# Side-chain changes in an antibody Fv modelled against a DUF2508 protein

The target is a bacterial DUF2508 domain-containing protein, or possibly one domain of it.

Target sequence: MERLEAFEKMLNDIRQQAEYEKKEMAKLAAAGKDKTATYRQYQANRVIYTKLLNKYREYGLLDE

Starting Fv, with each chain numbered sequentially: VH: EVQLQQSGVELVRAGSSVKMSCKASGYTFTGTYINWVKQRPGQGLEWIGYNYPDTGSAAYNEKFKGKTTLTVDKSSSTAYMQLRSLTSEDSAVYFCARRPVYSSTKEFDYWGQGTTLTVSS VL: DIQMTQIPSSLSASLGDRVSISCRASQDIKYNLNWYQQKPDGTIKLLIYFADDLQSGVPSRFSGSGSGTDYSLTISNLEQEDIATYFCQQSYSEPYTFGGGTKLEIK

A model of the two together, with the target as the first chain:
């Protein structure tokens, strides 16, 4: 795998995980499980993903 | 508007090779993978592989690795699929479809109209 | 390879009906499930991606749902233009694989 393609894949894997966890949070909330350890871990991860993606955005690396 | 325009109907003899094209317009060609999909009459869809147009690299479904060669020409925004050693099993409609490199959701968001290949004995 | 099992293989319904098509993956695909429509003329378009996100320009009577291994497409208020074959597809891992298709007819 070429180096640029590997970096693009890494960015997309991070974004994919963020979208996955967002849907899992919605499912947990709909089931009344929004005060569980799992839900809180997803909330914490969301902060991390937001910071990472904001850094990518600063460099114009998100195709928005 | 995004368009994938595929080459026309192909009638070819068994044992020969064919090369079909997929010309992209309305977007930045190097921003998407170009995927190829086979549909035999009355059957489902099979993923063949893709090109990453920026580098020209290809990935293949193992089923098609010895049958197909996928290439791109960045200057004309065109992807090509060559099929070799044709048999009646290769008679099908072949689609190209794009998948954005920067999309995290990996959908095939635009499809070409398909190229019908008929292999005669 | 991830196998995709799509049920039913064919479906006959009346205008205005609500129908559902099932798609099951042989392993967890983490919402990486797309739905495509193939019209009788052979043209294909994306309807739903990432399990339940509606593609731009697709009528809201189409909806997706599911998680893990089990997903579905629902079409509400069937219209004549919905006559087509519908395919699910996983984009979780290569090789990408499709369900066998569901041919929808309006009686």
């Amino acid at each position: 795998m070429e180096r640029l393609e590997a970096f693009e894949k890494m960015l997309n894997d991070i974004r994919q995980q963020a979208e996955y966890e967002k849907k899992e949070m919605a499912k947990l909330a709909a089931a009344g499980k929004d005060k569980t350890a799992t839900y809180r871990q997803y909330q914490a991860n969301r902060v991390i993903y937001t910071k990472l993606l904001n850094k990518y955005r600063e460099y114009g690396l998100l195709d928005e | 508007e995004v368009q994938l325009q595929q080459s026309g109907v192909e009638l070819v003899r068994a044992g020969s090779s064919v090369k079909m094209s997929c010309k992209a317009s309305g977007y930045t060609f190097t921003g998407t993978y170009i995927n190829w999909v086979k549909q035999r009459p009355g059957q489902g869809l099979e993923w063949i592989g893709y090109n990453y147009p920026d580098t020209g690299s290809a990935a293949y479904n193992e089923k098609f690795k010895g049958k197909t060669t996928l290439t791109v020409d960045k200057s004309s925004s065109t992807a090509y699929m060559q099929l070799r050693s044709l048999t009646s099993e290769d008679s099908a409609v072949y689609f190209c479809a794009r998948r954005p490199v920067y999309s995290s959701t990996k959908e095939f968001d635009y499809w070409g109209q398909g190229t019908t290949l008929t292999v005669s004995s | 390879d991830i196998q995709m099992t799509q049920i039913p293989s064919s479906l006959s319904a009346s205008l205005g009906d609500r129908v559902s098509i099932s798609c099951r993956a042989s392993q967890d695909i983490k919402y990486n499930l797309n739905w495509y429509q193939q019209k009788p003329d052979g043209t294909i378009k994306l309807l739903i991606y990432f399990a339940d996100d509606l593609q731009s320009g697709v009528p809201s009577r189409f909806s997706g749902s599911g998680s893990g291994t089990d997903y579905s497409l629902t079409i509400s208020n069937l219209e004549q233009e919905d006559i087509a074959t519908y395919f699910c597809q996983q984009s979780y891992s290569e090789p990408y694989t499709f369900g066998g298709g569901t041919k929808l007819e309006i009686k």

All structures and outcomes here are computed by comparing predicted complexes, and none is measured.

## VH S104E/VL K30V

As I read the predictions, VH S104E/VL K30V is a large loss for binding. In the starting design, VH Ser104 of CDR-H3 lies against target Arg15 and Gln16, hydrogen-bonding to the latter through its backbone, while VL Lys30 of CDR-L1 rests on target Tyr20. The mutant cannot be placed reliably on the target. Glutamate may crowd a site suited to serine, or valine may lack lysine's reach, but the two effects cannot be separated.

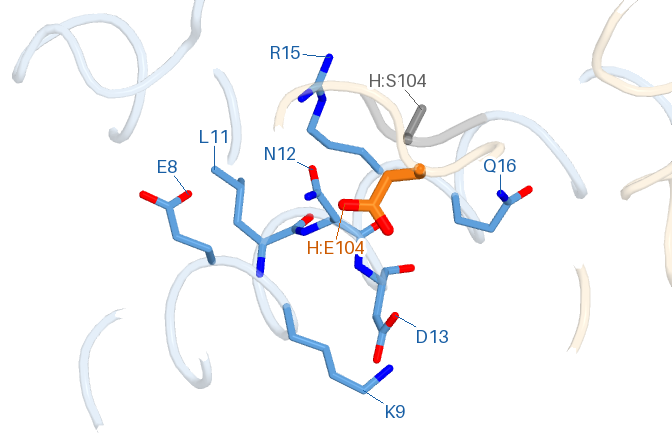
VH S104E laid onto the starting pose near target Asn12, Arg15 and Gln16, with the old side chain gray, the new one orange and target residues blue. Only one of the repeated predictions is pictured each time, with dashes for its possible hydrogen bonds; a bond that most other predictions lack is treated as absent in the text.

## VL Y31L

Between VL Y31L and the working design, still the starting Fv, the predicted advantage in binding goes to the working design. VL Tyr31 of CDR-L1 covers target Tyr20, Lys23 and Glu24 and hydrogen-bonds to Glu24. Leucine retains Tyr20 and Lys23 but loses Glu24, and the hydrogen bond from framework VL Ser67 to target Lys27 also disappears. Hydrophobic bulk alone seems insufficient without tyrosine's length and hydroxyl.

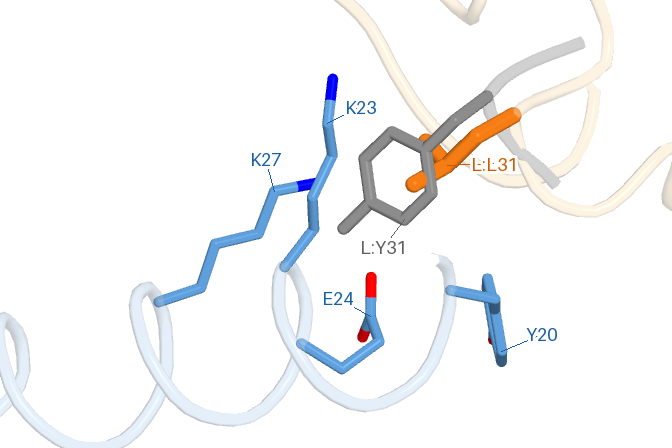
VL Y31L beside target Tyr20, Lys23, Glu24 and Lys27.

## VL D53W

The VL D53W form of the binder is predicted to grip the target about as tightly as the working design. In CDR-L2, VL Asp53 forms a salt bridge with target Lys23, whereas tryptophan leans on target Glu19. The new packing may offset the lost charge pair, or the bridge may matter little because VL Asp52 also pairs with Lys23. The change is not kept.

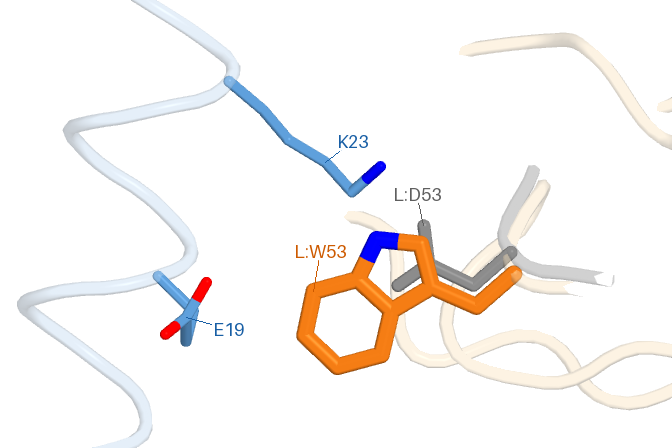
VL D53W with target Glu19 and Lys23.

## VH S103D/VL D53K

In the VH S103D/VL D53K mutant, interaction with the target is expected to be disfavoured. VH Ser103 of CDR-H3 only grazes target Asn12 and Arg15; aspartate makes a backbone hydrogen bond to Asn12 and packs against Arg15. VL Lys53 switches the salt bridge from target Lys23 to Glu19. However, the binder shifts, separating VH Ser104 from target Arg15 and VL Phe50 from target Gln16. That displacement may outweigh the new contacts, though neither change can be singled out.

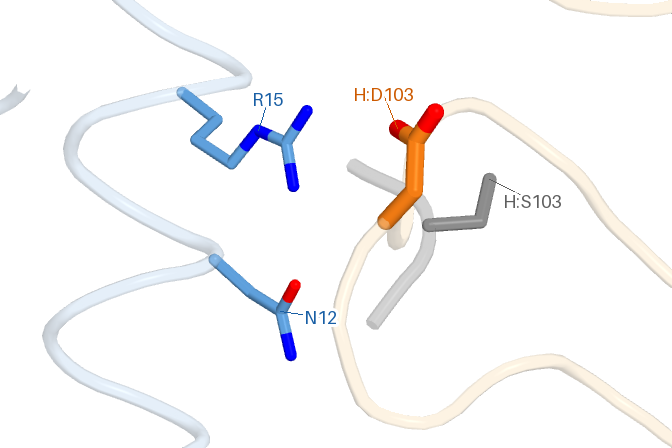
VH S103D next to target Asn12 and Arg15.

## VH Y52D

The calculations indicate that VH Y52D disfavours complex formation. The ring of VH Tyr52, in CDR-H2, rests on target Glu5, while aspartate makes no lasting contact. A short carboxylate probably fails to replace the ring's surface and may be repelled by target Glu5 and Glu8.

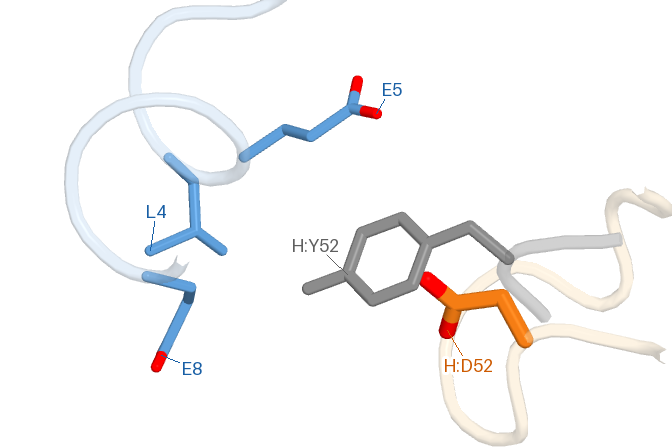
VH Y52D opposite target Leu4, Glu5 and Glu8.

## VL Q55H/Y92L

With VL Q55H/Y92L, predicted binding stays about where it was. Neither position 55 in CDR-L2 nor position 92 in CDR-L3 touches the target consistently, before or after the change, which probably explains the indifference. Neither change is retained.

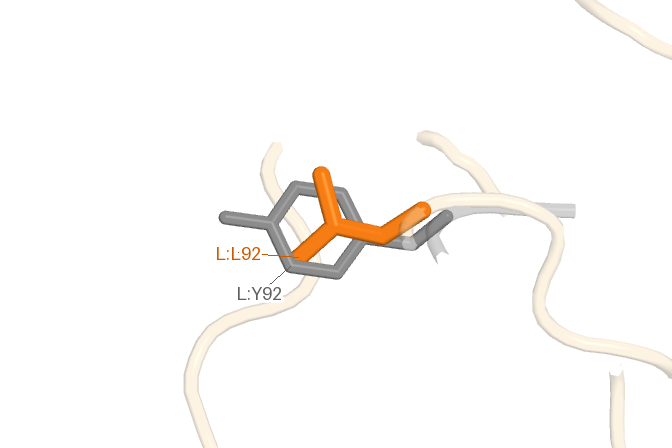
VL Y92L, with no target residue near enough to be drawn.

## VL N32G/Y92L

I read VL N32G/Y92L as essentially neutral for predicted binding. Glycine removes the hydrogen bond from VL Asn32 of CDR-L1 to target Gln16, and VL Leu92 again stays clear of the target. VH Ser104 also loses its backbone bond to Gln16. In exchange, VH Lys106 forms a salt bridge with target Asp13 and a hydrogen bond to Gln16, and VL Lys30 bonds to target Gln17. These polar contacts appear interchangeable, and the starting Fv remains the working design.

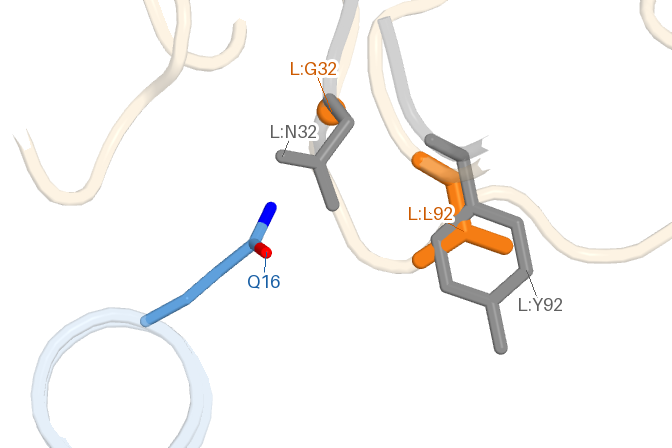
VL N32G/Y92L shown with target Gln16.

## VH Y102I/VL K30R

Set against the working design, VH Y102I/VL K30R has the advantage in predicted binding. In CDR-H3, VH Ile102 preserves tyrosine's packing on target Glu8 and Asp63 but lacks its backbone hydrogen bond to target Arg15. VL Arg30 stays on target Tyr20 and adds a hydrogen bond to Gln17, chemistry that suits a long side chain ending in a flat, donor-rich group.

Elsewhere, VH Tyr33 and Tyr50 gain hydrogen bonds to target Glu5 and Lys9 respectively, and VH Tyr52 now packs on target Glu8, while VH Ser104 gives up its backbone bond to target Gln16. The smaller isoleucine may let VH settle closer, but the credit belongs to the pair. Both changes enter the working design.

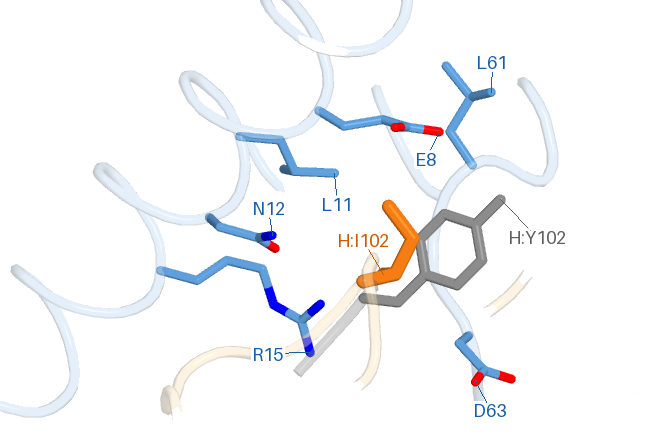
VH Y102I among target Glu8, Leu11, Asn12, Arg15, Leu61 and Asp63.

## VL F50L

The VL F50L form should, by prediction, hold the target about as firmly as the new working design. VL Phe50 of CDR-L2 spans target Gln16, Glu19, Tyr20 and Lys23. Leucine reaches only Glu19 and Lys23, and VL Asp53 comes close to the like-charged Glu19. The contacts alone do not explain the tie, although covering the aliphatic stems of Glu19 and Lys23 may be enough. Phenylalanine stays.

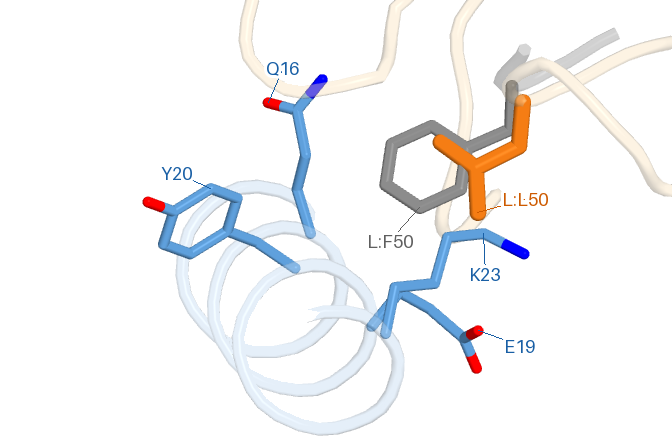
VL F50L facing target Gln16, Glu19, Tyr20 and Lys23.

## VH Y52F

Under VH Y52F, the modelled interaction is disfavoured. By now VH Tyr52 packs on target Glu5 and Glu8 and hydrogen-bonds to Glu8. Phenylalanine, lacking the hydroxyl, lies against target Leu4 and Glu5 instead. VH Tyr33 loses its bond to Glu5 and VH Ile102 its packing on Glu8, although VH Ser104 regains its backbone bond to target Gln16. A donor on the ring seems to help anchor VH to this acidic patch.

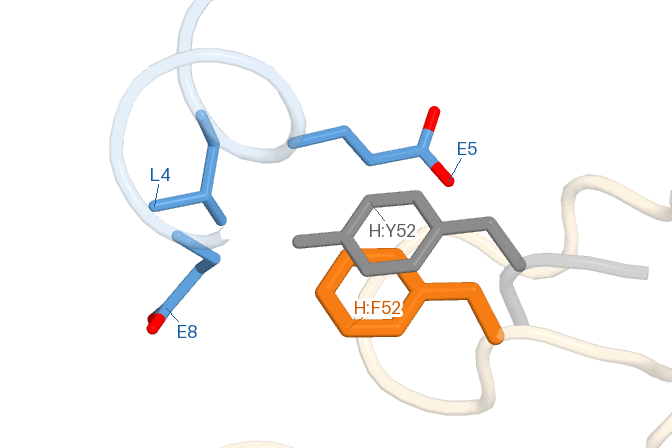
VH Y52F alongside target Leu4, Glu5 and Glu8.

## VL Y31E

According to the calculations, VL Y31E strongly disfavours complex formation. VL Tyr31 packs along target Tyr20, Lys23 and Glu24, but with glutamate no dependable arrangement of the complex emerges. The change removes the ring and would put a negative charge where tyrosine hydrogen-bonds to Glu24. Repulsion may explain why it costs more than leucine does.

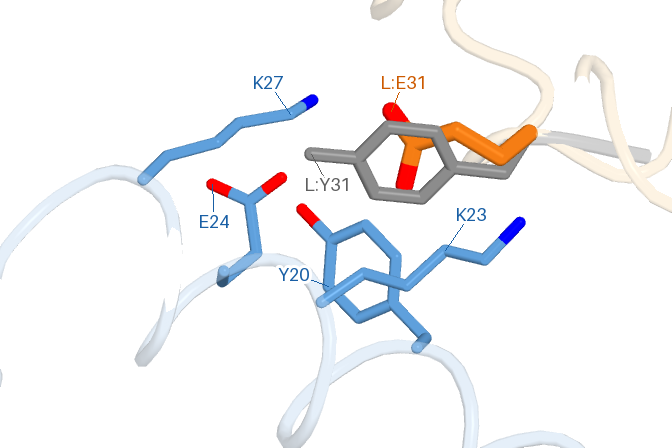
VL Y31E near target Tyr20, Lys23, Glu24 and Lys27.

## VL Y31V/F50W

When it comes to VL Y31V/F50W, predicted binding gets far worse. Both original rings lie on target Tyr20 and Lys23, and the mutant has no trustworthy binding geometry. Valine is probably too short to reach target Glu24, consistent with the leucine result, and tryptophan may crowd the helix. Their separate contributions are unknown.

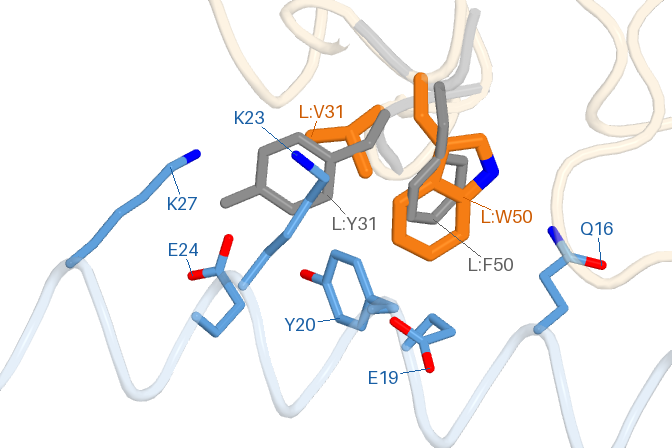
VL Y31V/F50W along target Gln16, Glu19, Tyr20, Lys23, Glu24 and Lys27.

## VH T55Y/VL D53E

To my eye, VH T55Y/VL D53E makes little difference to predicted binding. VH Tyr55 in CDR-H2 touches target Glu2 as threonine does, and VL Glu53 preserves the salt bridge to target Lys23. VH Tyr50 gains a hydrogen bond to target Glu5 and VH Ser104 a backbone bond to target Gln16. Against this, VH Asp54 approaches the like-charged target Glu8, and VL Phe50 leaves target Tyr20. These shifts may cancel, and neither change is adopted.

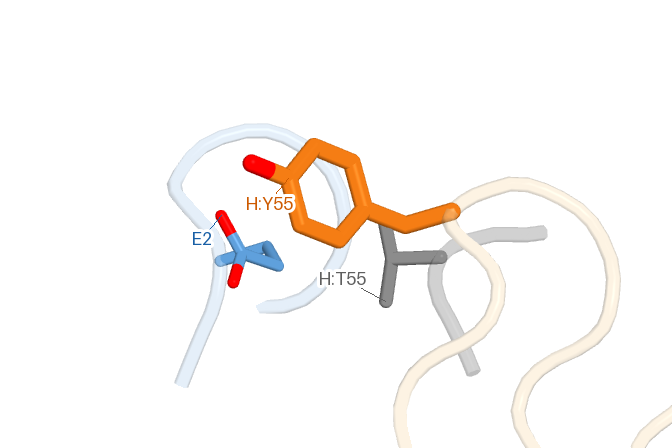
VH T55Y beside target Glu2.

## VL N32S

VL N32S and the working design are roughly tied in predicted binding. The shorter serine only brushes target Gln16, to which VL Asn32 hydrogen-bonds, and VL Asp53 moves near the like-charged target Glu19. Together with the glycine mutant, this suggests the bond is dispensable. Asparagine is left in place.

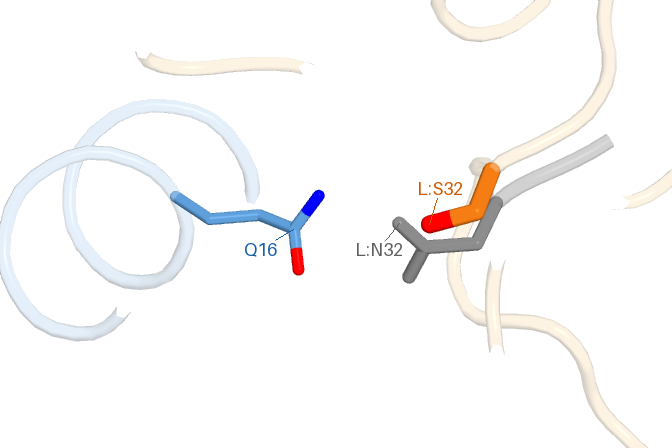
VL N32S next to target Gln16.

## VH Y52H

The VH Y52H form is predicted to grip the target more tightly. Like tyrosine, histidine packs on target Glu5 and Glu8 and hydrogen-bonds to Glu8. Its neighbours VH Thr55 and Ser57 now hydrogen-bond to Glu5, with Thr55 also packing against it. Lost are the bonds from VH Tyr33 to target Glu5 and VH Tyr50 to target Lys9, along with VL Phe50's contact with target Gln16.

The smaller ring may draw CDR-H2 closer while still supplying the donor that phenylalanine and aspartate lack. VH His52 joins the working design.

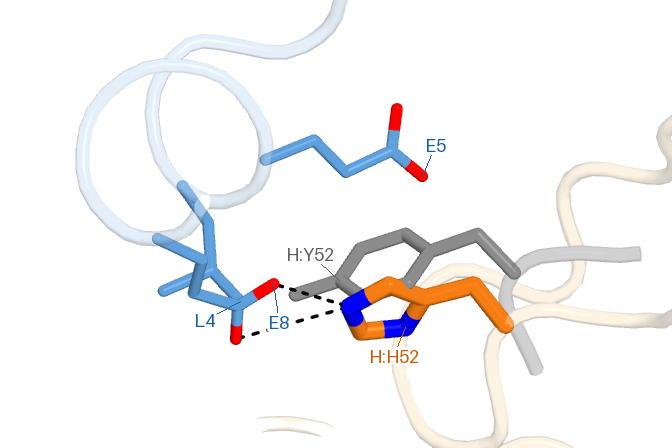
VH Y52H with target Leu4, Glu5 and Glu8.

## VL R30G

With VL R30G, the predicted interaction is disfavoured. VL Arg30 hydrogen-bonds to target Gln17 and lies on Tyr20, whereas glycine loses the bond and hardly meets the ring. VH Ser104 recovers its backbone bond to target Gln16, evidently without making up the loss. The arginine side chain thus appears to contribute and is retained, although this comparison does not measure its advantage over lysine.

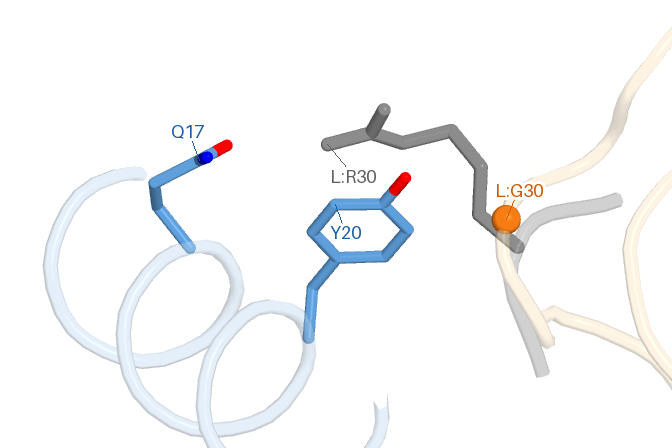
VL R30G opposite target Gln17 and Tyr20.

## The resulting design

The best design carries VH Y52H/Y102I and VL K30R. Its predicted binding is far better than that of the starting Fv, with moderate confidence in the modelled interface.

Final sequences: VH: EVQLQQSGVELVRAGSSVKMSCKASGYTFTGTYINWVKQRPGQGLEWIGYNHPDTGSAAYNEKFKGKTTLTVDKSSSTAYMQLRSLTSEDSAVYFCARRPVISSTKEFDYWGQGTTLTVSS VL: DIQMTQIPSSLSASLGDRVSISCRASQDIRYNLNWYQQKPDGTIKLLIYFADDLQSGVPSRFSGSGSGTDYSLTISNLEQEDIATYFCQQSYSEPYTFGGGTKLEIK

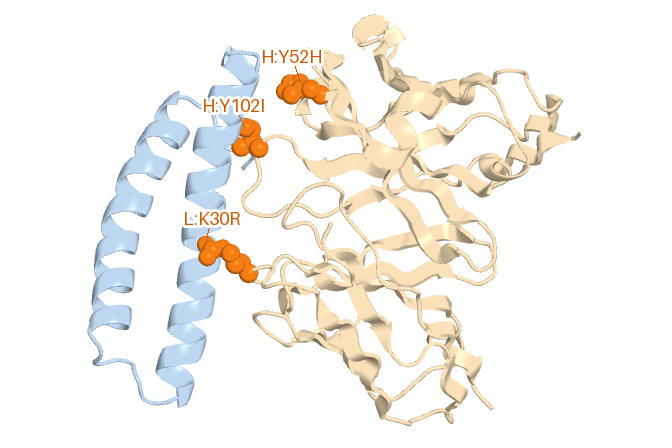
The whole final complex, with the target pale blue, the binder pale orange and the side chains that differ from the start as orange spheres.

## What the predictions favour against this target

At target Glu5 and Glu8, the predictions favour a ring that can donate a hydrogen bond at VH 52, histidine ahead of tyrosine, with VH Thr55 and Ser57 bonding to Glu5. In CDR-H3, VH Ile102 packs on target Glu8 and Leu11, and the backbones of VH Val101 and Ser103 engage target Asn12. Isoleucine is supported only in combination with VL Arg30.

Further along the helix, they favour tyrosine at VL 31, covering target Tyr20 and Lys23 and bonding to Glu24, and a long donor such as arginine at VL 30 for target Gln17 and Tyr20. VL 50 accepts phenylalanine or leucine over target Glu19 and Lys23. VL Asp52 and Asp53 pair with Lys23, though position 53 tolerates tryptophan. VL 32 can be smaller, and the changes tried at VL 55 and 92 offer nothing.

The predictions argue against acidic or purely hydrophobic replacements at VH 52 and VL 31, and against stripping the side chain from VL 30. Acids at VH 103 or 104, valine at VL 30, tryptophan at VL 50 and lysine at VL 53 also warrant caution, although each appears only in an unfavourable pair.